Mutating an antibody Fv against a BIG2 domain-containing protein

The target is a BIG2 domain-containing protein from the Bacteroidota/Chlorobiota group, and the sequence here may be just one domain of it. The site spans several strands and their neighboring loops, mixing aromatic side chains with arginines and aspartates.

Target: MKIEMLLLTVISLFALSCSTEPEPRAHIAVFPTTMTLKVGTSRPASAIVRDYKGIAPTIVWFSRGGAVALFPVSGTLVTVTGRQVGVDAARATVSSYTVDDGFLTVTVTR

Starting Fv: VH: QVQLQESGPGLVKPSETLSLTCTVSGYSFDPGDAWNWIRQPFGKGLEWMGYIFLDGIAQFNPSLKNRVTISRDTSKNQFSLKLSSVTAADTAVYYCARSFRYDDLDYWGQGTTVTVSS VL: DIQMTQSPSSLSASVGDRVTITCRASQDIKNFLNWYQQKPGKAPKLLIYYAFILDSGVPSRFSGSGSGTDYTFTISSLQPEDIATYFCQQDKRKLLTFGGGTKLEIK

This is the structural model for those sequences.
Amino acid sequence: MKIEMLLLTVISLFALSCSTEPEPRAHIAVFPTTMTLKVGTSRPASAIVRDYKGIAPTIVWFSRGGAVALFPVSGTLVTVTGRQVGVDAARATVSSYTVDDGFLTVTVTR
Amino acid sequence: QVQLQESGPGLVKPSETLSLTCTVSGYSFDPGDAWNWIRQPFGKGLEWMGYIFLDGIAQFNPSLKNRVTISRDTSKNQFSLKLSSVTAADTAVYYCARSFRYDDLDYWGQGTTVTVSS
Amino acid sequence: DIQMTQSPSSLSASVGDRVTITCRASQDIKNFLNWYQQKPGKAPKLLIYYAFILDSGVPSRFSGSGSGTDYTFTISSLQPEDIATYFCQQDKRKLLTFGGGTKLEIK
Repeated sequence: MKIEMLLLTVISLFALSCSTEPEPRAHIAVFPTTMTLKVGTSRPASAIVRDYKGIAPTIVWFSRGGAVALFPVSGTLVTVTGRQVGVDAARATVSSYTVDDGFLTVTVTR
Repeated sequence: QVQLQESGPGLVKPSETLSLTCTVSGYSFDPGDAWNWIRQPFGKGLEWMGYIFLDGIAQFNPSLKNRVTISRDTSKNQFSLKLSSVTAADTAVYYCARSFRYDDLDYWGQGTTVTVSS
Repeated sequence: DIQMTQSPSSLSASVGDRVTITCRASQDIKNFLNWYQQKPGKAPKLLIYYAFILDSGVPSRFSGSGSGTDYTFTISSLQPEDIATYFCQQDKRKLLTFGGGTKLEIK
């Protein structure tokens, strides 16, 4: 033993453990993540795909609550328009199921 | 005004293929909407089976071990489910439902009961 | 795979009571959580999306809250028509999963 062999074995096991961290999941980073608008006003928002291997899929934006309008509905940039008082959200997504969506919460005020 | 209606046989023999169709009416299709199949065994919870988009891109629940196929027929406003090699564990109410642009399930069919029995 | 744990599995309450149902996710789902109501013999109906936003036409007595892994659904004053089974569902991952459901009965 060979103390040298024991030390080398311990170092090798430690190094292997440290080198096996999981890859980050691909996700959509949205900026801003919250927004306040008056009815009839507009502000921009953006999103990018992070940690995706290869050419990132096209981002699609949508909302379901009816308090905001979004245009255009695809690409990294969107204009958010307040339509009526309420809370709604813009969700940024891609067709790949391996990419986590992004979300922008919008409060529309008078 | 969006209506979804499931149709297909209520009884399927073990080892055969369960086949269902969902007919969509009262809606102008958005390519970003996903068309889902969900099932619910009697007295139990909901299990998502998969979805298909208008362009044919589909995703399936991996726990169903590649037994699921979802297809669409846009000329008939329909999408379909096939589940192969069924057993008694596949006895459930089967629902079709719309995801509003990749997320929550906002419109559901009435559901159709499929029993797997000899 | 994101597992959803919903509690209680059933509960009874009186008209006018405040009712609370909880969901816990196996990992942070960043408010990507929906709540559904399923009345007996009917398909589920969406009530709440993104943890706290009410779907159109949903009464204001329904609300959602929470963050991270822990989410709460509340009926502020229970009505007779609220007899149903309630489900949570995550859509953080596109492989959707549901909570086990909570059967709500009126005393």

Binder residues carry HC or LC for the heavy or light chain, unprefixed residues belong to the target, and numbering is sequential along each chain. All structures and binding effects here come from computation rather than measurement.

At the start, CDR-H3 lies against F62, R64 and R91. CDR-L1 and CDR-L2 cover the strand surface around F103, and CDR-L3 meets the loop running from S96 to D101. Each trial builds on the current lead, initially the starting Fv, and is compared with it.

The first trial is HC Y102Q with LC K92H/R93P. HC Y102 only grazes R91 and T93, while LC K92 and LC R93 each form a salt bridge with D100. The mutations may render the binder far less potent, and the prediction settles on no reliable pose. Lost charge pairing or a proline distorting CDR-L3 could be responsible, but the effects cannot be separated.

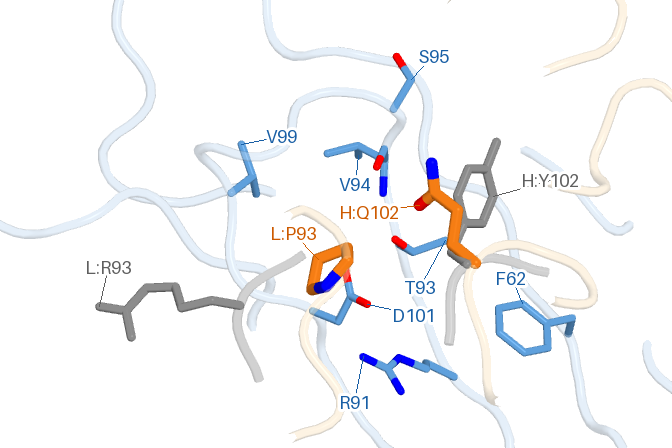
HC Y102Q and LC R93P are laid onto the earlier pose near F62, R91, T93, V94, S95, V99 and D101, with old side chains gray, new ones orange and target residues blue. Throughout, dashed lines are the polar contacts of just the one model drawn; the text counts only contacts that most of the models share.

Next comes LC K30S, at a CDR-L1 lysine with no persistent target contact. The mutation hurts predicted binding. Serine makes no lasting contact either, and although LC Y50 gains A89, LC F32 leaves R91 and D101 and LC K92 loses its salt bridge. The cost seems to be indirect, arising from how the surrounding loops sit in this design.

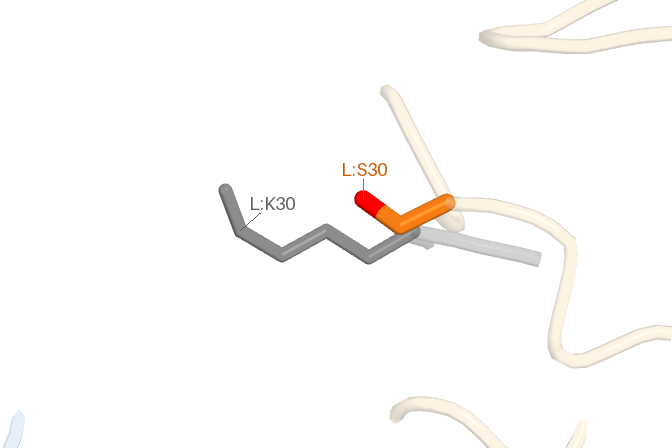
LC K30S is shown, with no target residue near enough to draw.

HC R101T with LC F52L changes a CDR-H3 arginine resting on F62 and a CDR-L2 phenylalanine resting on T105. Modelled binding worsens. Threonine still meets F62, but leucine has no stable partner, and HC D103 slips off F62. Thinner packing on either side could explain the result.

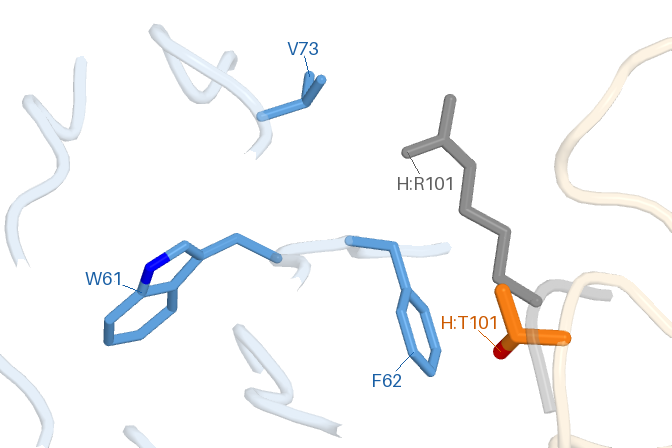
HC R101T is shown with W61, F62 and V73.

LC K94V replaces a CDR-L3 lysine that hydrogen-bonds to the S96 backbone, lies against Y97 and pairs with D101. Were the binder to take it on, the expected result would be a large loss of binding. No dependable pose emerges. The target loop probably needs a long side chain ending in a charged hydrogen-bond donor, and valine offers neither reach nor polarity.

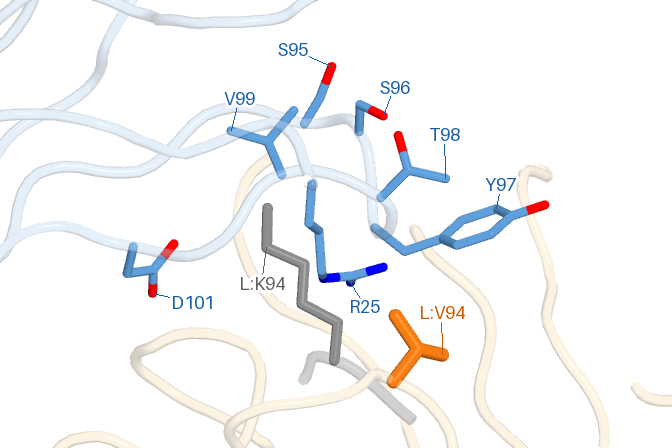
LC K94V is shown with R25, S95, S96, Y97, T98, V99 and D101.

HC R101Q alters the arginine against F62 on its own. Predicted binding goes down. Glutamine keeps F62 and adds T93, but LC F32 loses D101 and LC Y49 loses R64. The arginine may help seat the Fv as a whole, even without a salt bridge to the target.

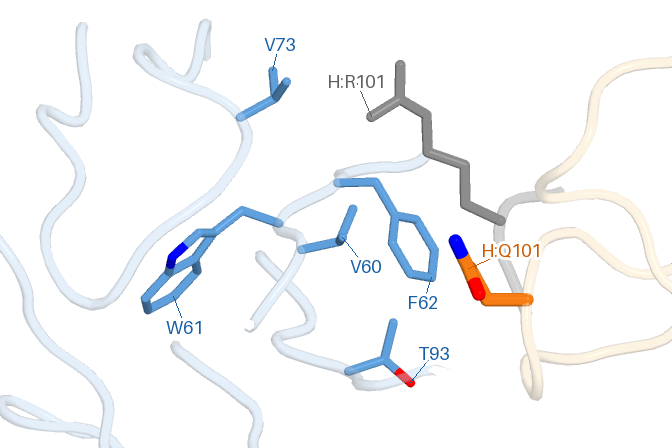
HC R101Q is shown with V60, W61, F62, V73 and T93.

Also in CDR-H3, HC F100G/D104E removes a ring that contacts F62 and lengthens an acid paired with R64. This may leave the binder less potent than the current lead in the prediction. Glutamate preserves the salt bridge, and HC Y102 picks up R91 and the F62 backbone, but neither the glycine nor HC D103 packs against F62. Uncovering that ring is a plausible cost, although the glutamate may contribute too.

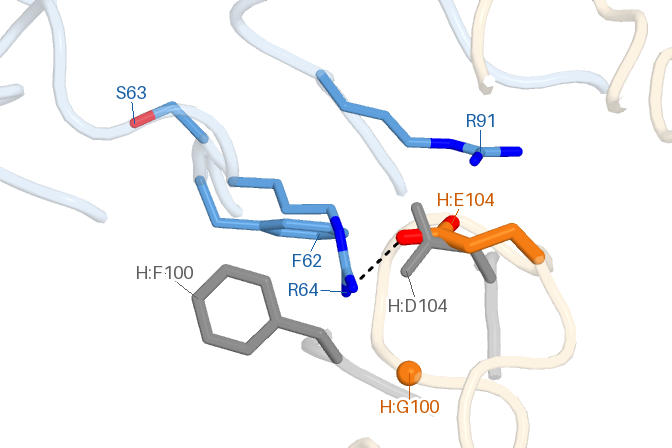
HC F100G/D104E is shown with F62, S63, R64 and R91.

Still on the starting Fv, the next trial combines HC D103S with LC F32G. The aspartate touches F62 and pairs with R91, and the phenylalanine lies across R91, D101 and F103. Together the mutations help computed binding, and the variant becomes the current lead. Serine retains only F62 and glycine scarcely reaches F103, yet LC Y50 gains A89 and a hydrogen bond to T105, and LC F52 meets V87. Removing bulk may let CDR-L2 settle onto the strands, though neither mutation is tested alone.

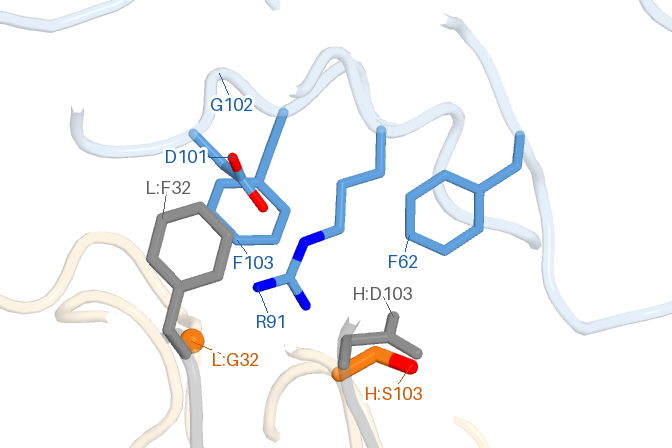
HC D103S and LC F32G are shown with F62, R91, D101, G102 and F103.

LC K94S replaces a lysine that now hydrogen-bonds to T93 and the backbones of V94, S96 and V99, while still engaging Y97 and D101. Predicted binding worsens sharply. Serine holds no lasting contact and the pose shifts, with HC I57 finding Y97 and HC D104 pairing with R91. As with valine, the side chain is short and uncharged, so polarity alone apparently cannot replace the lysine.

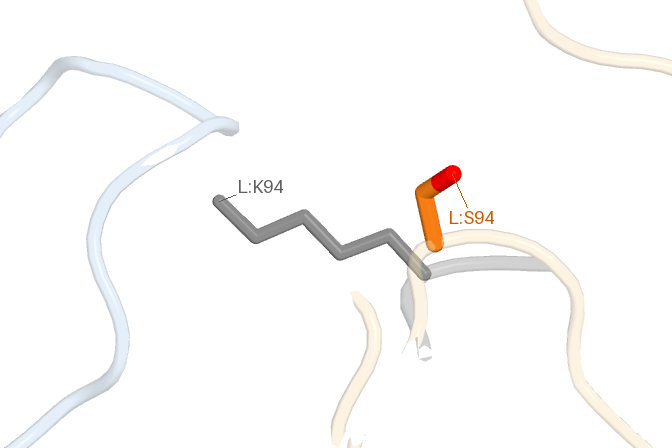
LC K94S is shown with the old binder laid onto the new pose and no target residue close enough to draw.

In CDR-L2, LC Y50L/F52S replaces a tyrosine that covers A89 and F103 and hydrogen-bonds to T105, along with the phenylalanine on V87. Adopting both would bring a predicted loss of binding. Leucine keeps A89 and F103 but gives up T105, and serine loses V87. The tyrosine's broad ring and hydroxyl may be what is missed, but the pair does not isolate them.

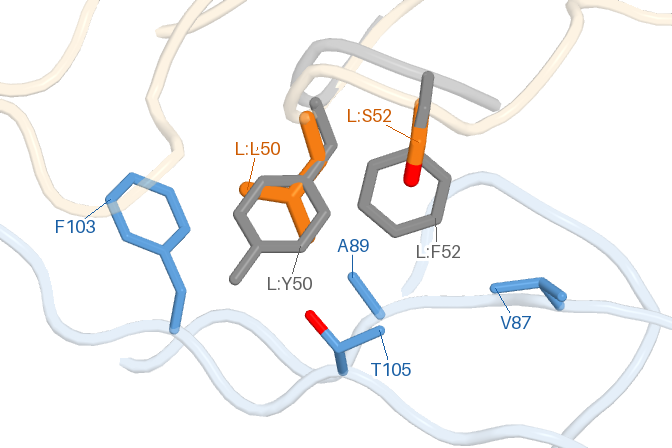
LC Y50L/F52S is shown with V87, A89, F103 and T105.

HC Q59N with LC N31I/F52A changes a CDR-H2 glutamine on Y97, a CDR-L1 asparagine without a regular partner, and the same phenylalanine on V87. Modelled binding goes up, and all three mutations are carried forward. Asparagine keeps Y97, isoleucine reaches F103, and alanine lets go of V87. The pose shifts, bringing HC F100 onto S63 and R64 and HC Y102 onto F62 at the expense of other CDR-H3 contacts. Hydrophobic cover for F103 is an attractive explanation, though the credit belongs to the set. The ring at LC 52 appears dispensable in this setting.

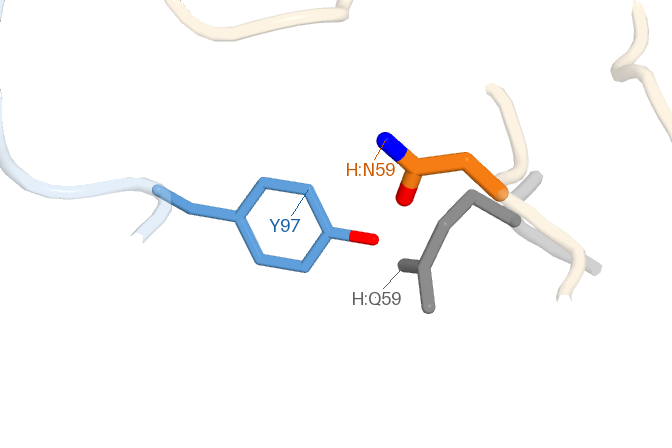
HC Q59N is shown beside Y97, with the old binder laid onto the new pose.

HC F100Y adds a hydroxyl to the ring now lying against F62, S63 and R64. The prediction is that it may render the binder less potent. Tyrosine keeps only F62, and HC Y102 trades F62, R91 and T93 for a hydrogen bond to the S95 backbone. The hydroxyl probably fits poorly here and makes CDR-H3 rearrange.

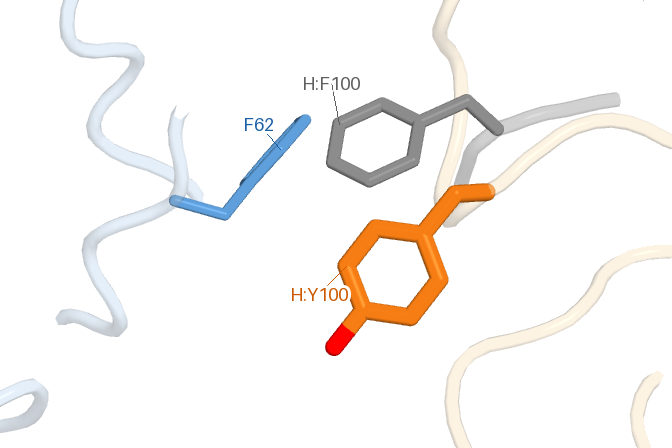
HC F100Y is shown beside F62, with the old binder laid onto the new pose.

LC K30S now returns on the current lead, where the lysine touches F103 and hydrogen-bonds to the backbones of I28 and D101. This time it helps predicted binding and is kept. Serine stays on F103, LC D91 gains a backbone hydrogen bond to R91, and LC K92 bonds to D101 backbone to backbone. LC Y50 also reaches R64, while HC F100 withdraws from S63 and R64. With its CDR-L1 neighbors already changed, a small residue may let CDR-L3 approach more closely, which would explain why the same mutation fares differently in the starting Fv.

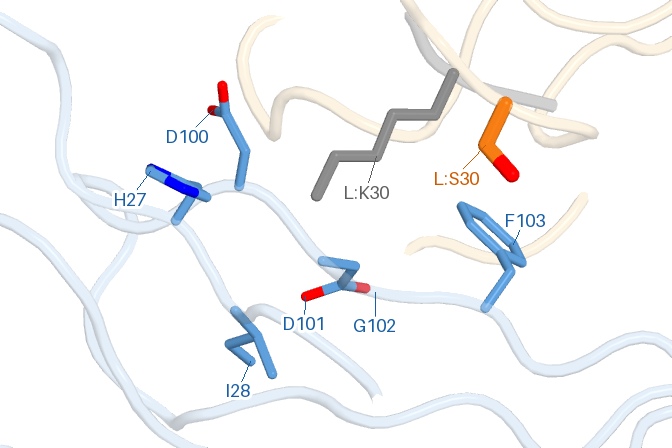
LC K30S is shown with H27, I28, D100, D101, G102 and F103.

HC R101I with LC Y50S/D91E alters the arginine on F62, the tyrosine spanning R64, A89 and F103, and the aspartate paired with R91. Computed binding worsens. Isoleucine contacts T93 instead of F62, and serine merely brushes A89. Glutamate keeps the bonds to R91 and adds packing against R91 and F103. Those gains seemingly do not repay the packing lost at the other mutated positions.

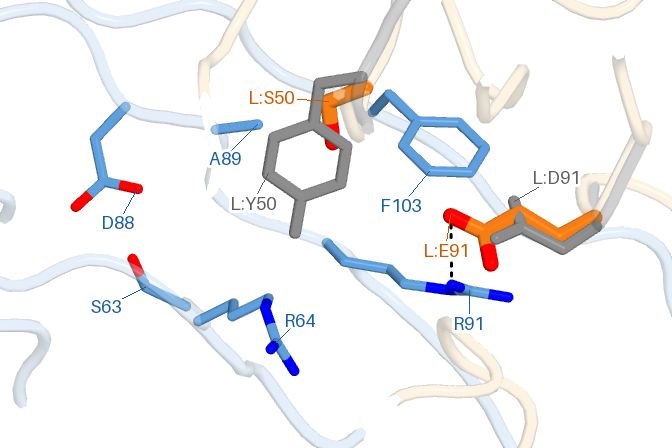
LC Y50S/D91E is shown with S63, R64, D88, A89, R91 and F103.

LC K92S/R93G removes a lysine lying along D100, D101 and F103, and an arginine that pairs with D100 while sitting close to the like-charged R25. Were the binder to adopt both, a large loss of binding would be expected. Serine retains F103 and the backbone bond to D101, but glycine hardly meets D100, and LC K94 loses its bond to S96. Any relief of repulsion from R25 is probably outweighed by lost attraction to the acidic loop, and glycine may loosen CDR-L3 as well.

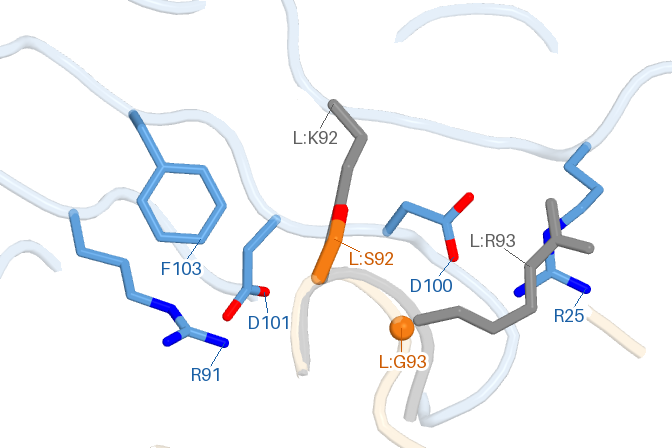
LC K92S/R93G is shown with R25, R91, D100, D101 and F103.

HC Y51K with LC I53A changes a CDR-H2 tyrosine that skims Y97 and a CDR-L2 isoleucine seated on V87. Predicted binding goes down. Lysine finds no consistent partner and alanine only grazes V87 and D88, although CDR-H3 gains contacts with R64, R91 and T93. Lost hydrophobic contact at V87 is a likely cause, but the new lysine could also be unfavorable.

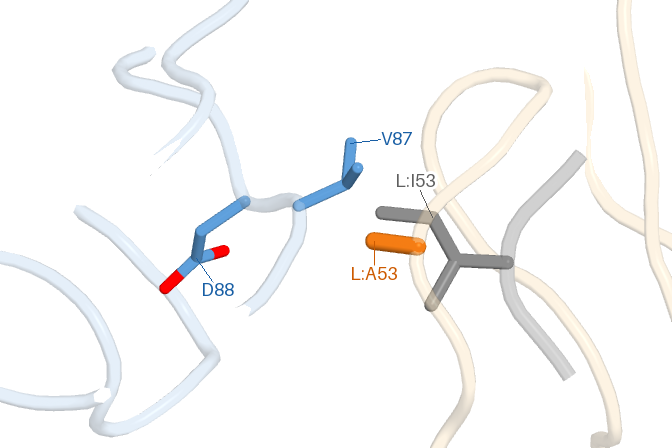
LC I53A is shown with V87 and D88.

The best design overall is therefore the one from the second LC K30S trial, carrying HC Q59N/D103S and LC K30S/N31I/F32G/F52A. It is predicted to bind far better than the starting Fv, with a confidently modelled interface.

Final Fv: VH: QVQLQESGPGLVKPSETLSLTCTVSGYSFDPGDAWNWIRQPFGKGLEWMGYIFLDGIANFNPSLKNRVTISRDTSKNQFSLKLSSVTAADTAVYYCARSFRYSDLDYWGQGTTVTVSS VL: DIQMTQSPSSLSASVGDRVTITCRASQDISIGLNWYQQKPGKAPKLLIYYAAILDSGVPSRFSGSGSGTDYTFTISSLQPEDIATYFCQQDKRKLLTFGGGTKLEIK

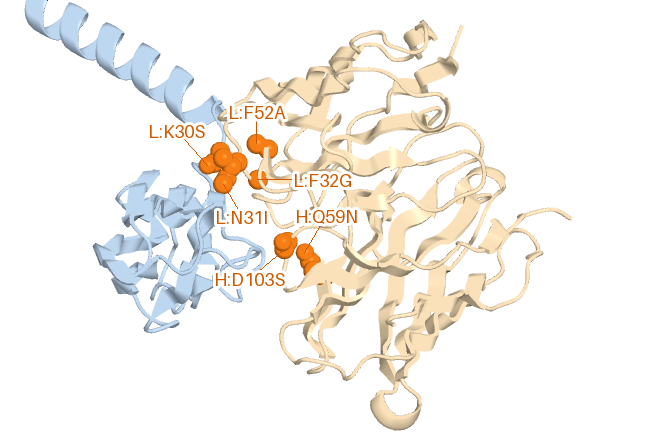
The final complex is shown with the target pale blue, the binder pale orange and side chains that differ from the start as orange spheres.

Above all, the predictions favor a basic CDR-L3 against the target's acidic loop. They call for lysine at LC 94 to reach the loop backbone and D101, and for LC K92 and LC R93, tested only together, beside D100. The target's arginines are met by acids, with LC D91 at R91 and HC D104 and LC D55 at R64. On the strands, the favored packing puts HC F100 and HC R101 on F62, LC Y50 across A89 and F103, LC I31 on F103 and LC I53 on V87.

Small residues at LC 32, LC 52 and HC 103 are favored within the combinations tried, and serine at LC 30 only in the remodelled interface. The changes to avoid, by these predictions, are shortening or neutralizing the basic CDR-L3 side chains, replacing HC F100 or HC R101, and probably trimming LC Y50 or LC I53.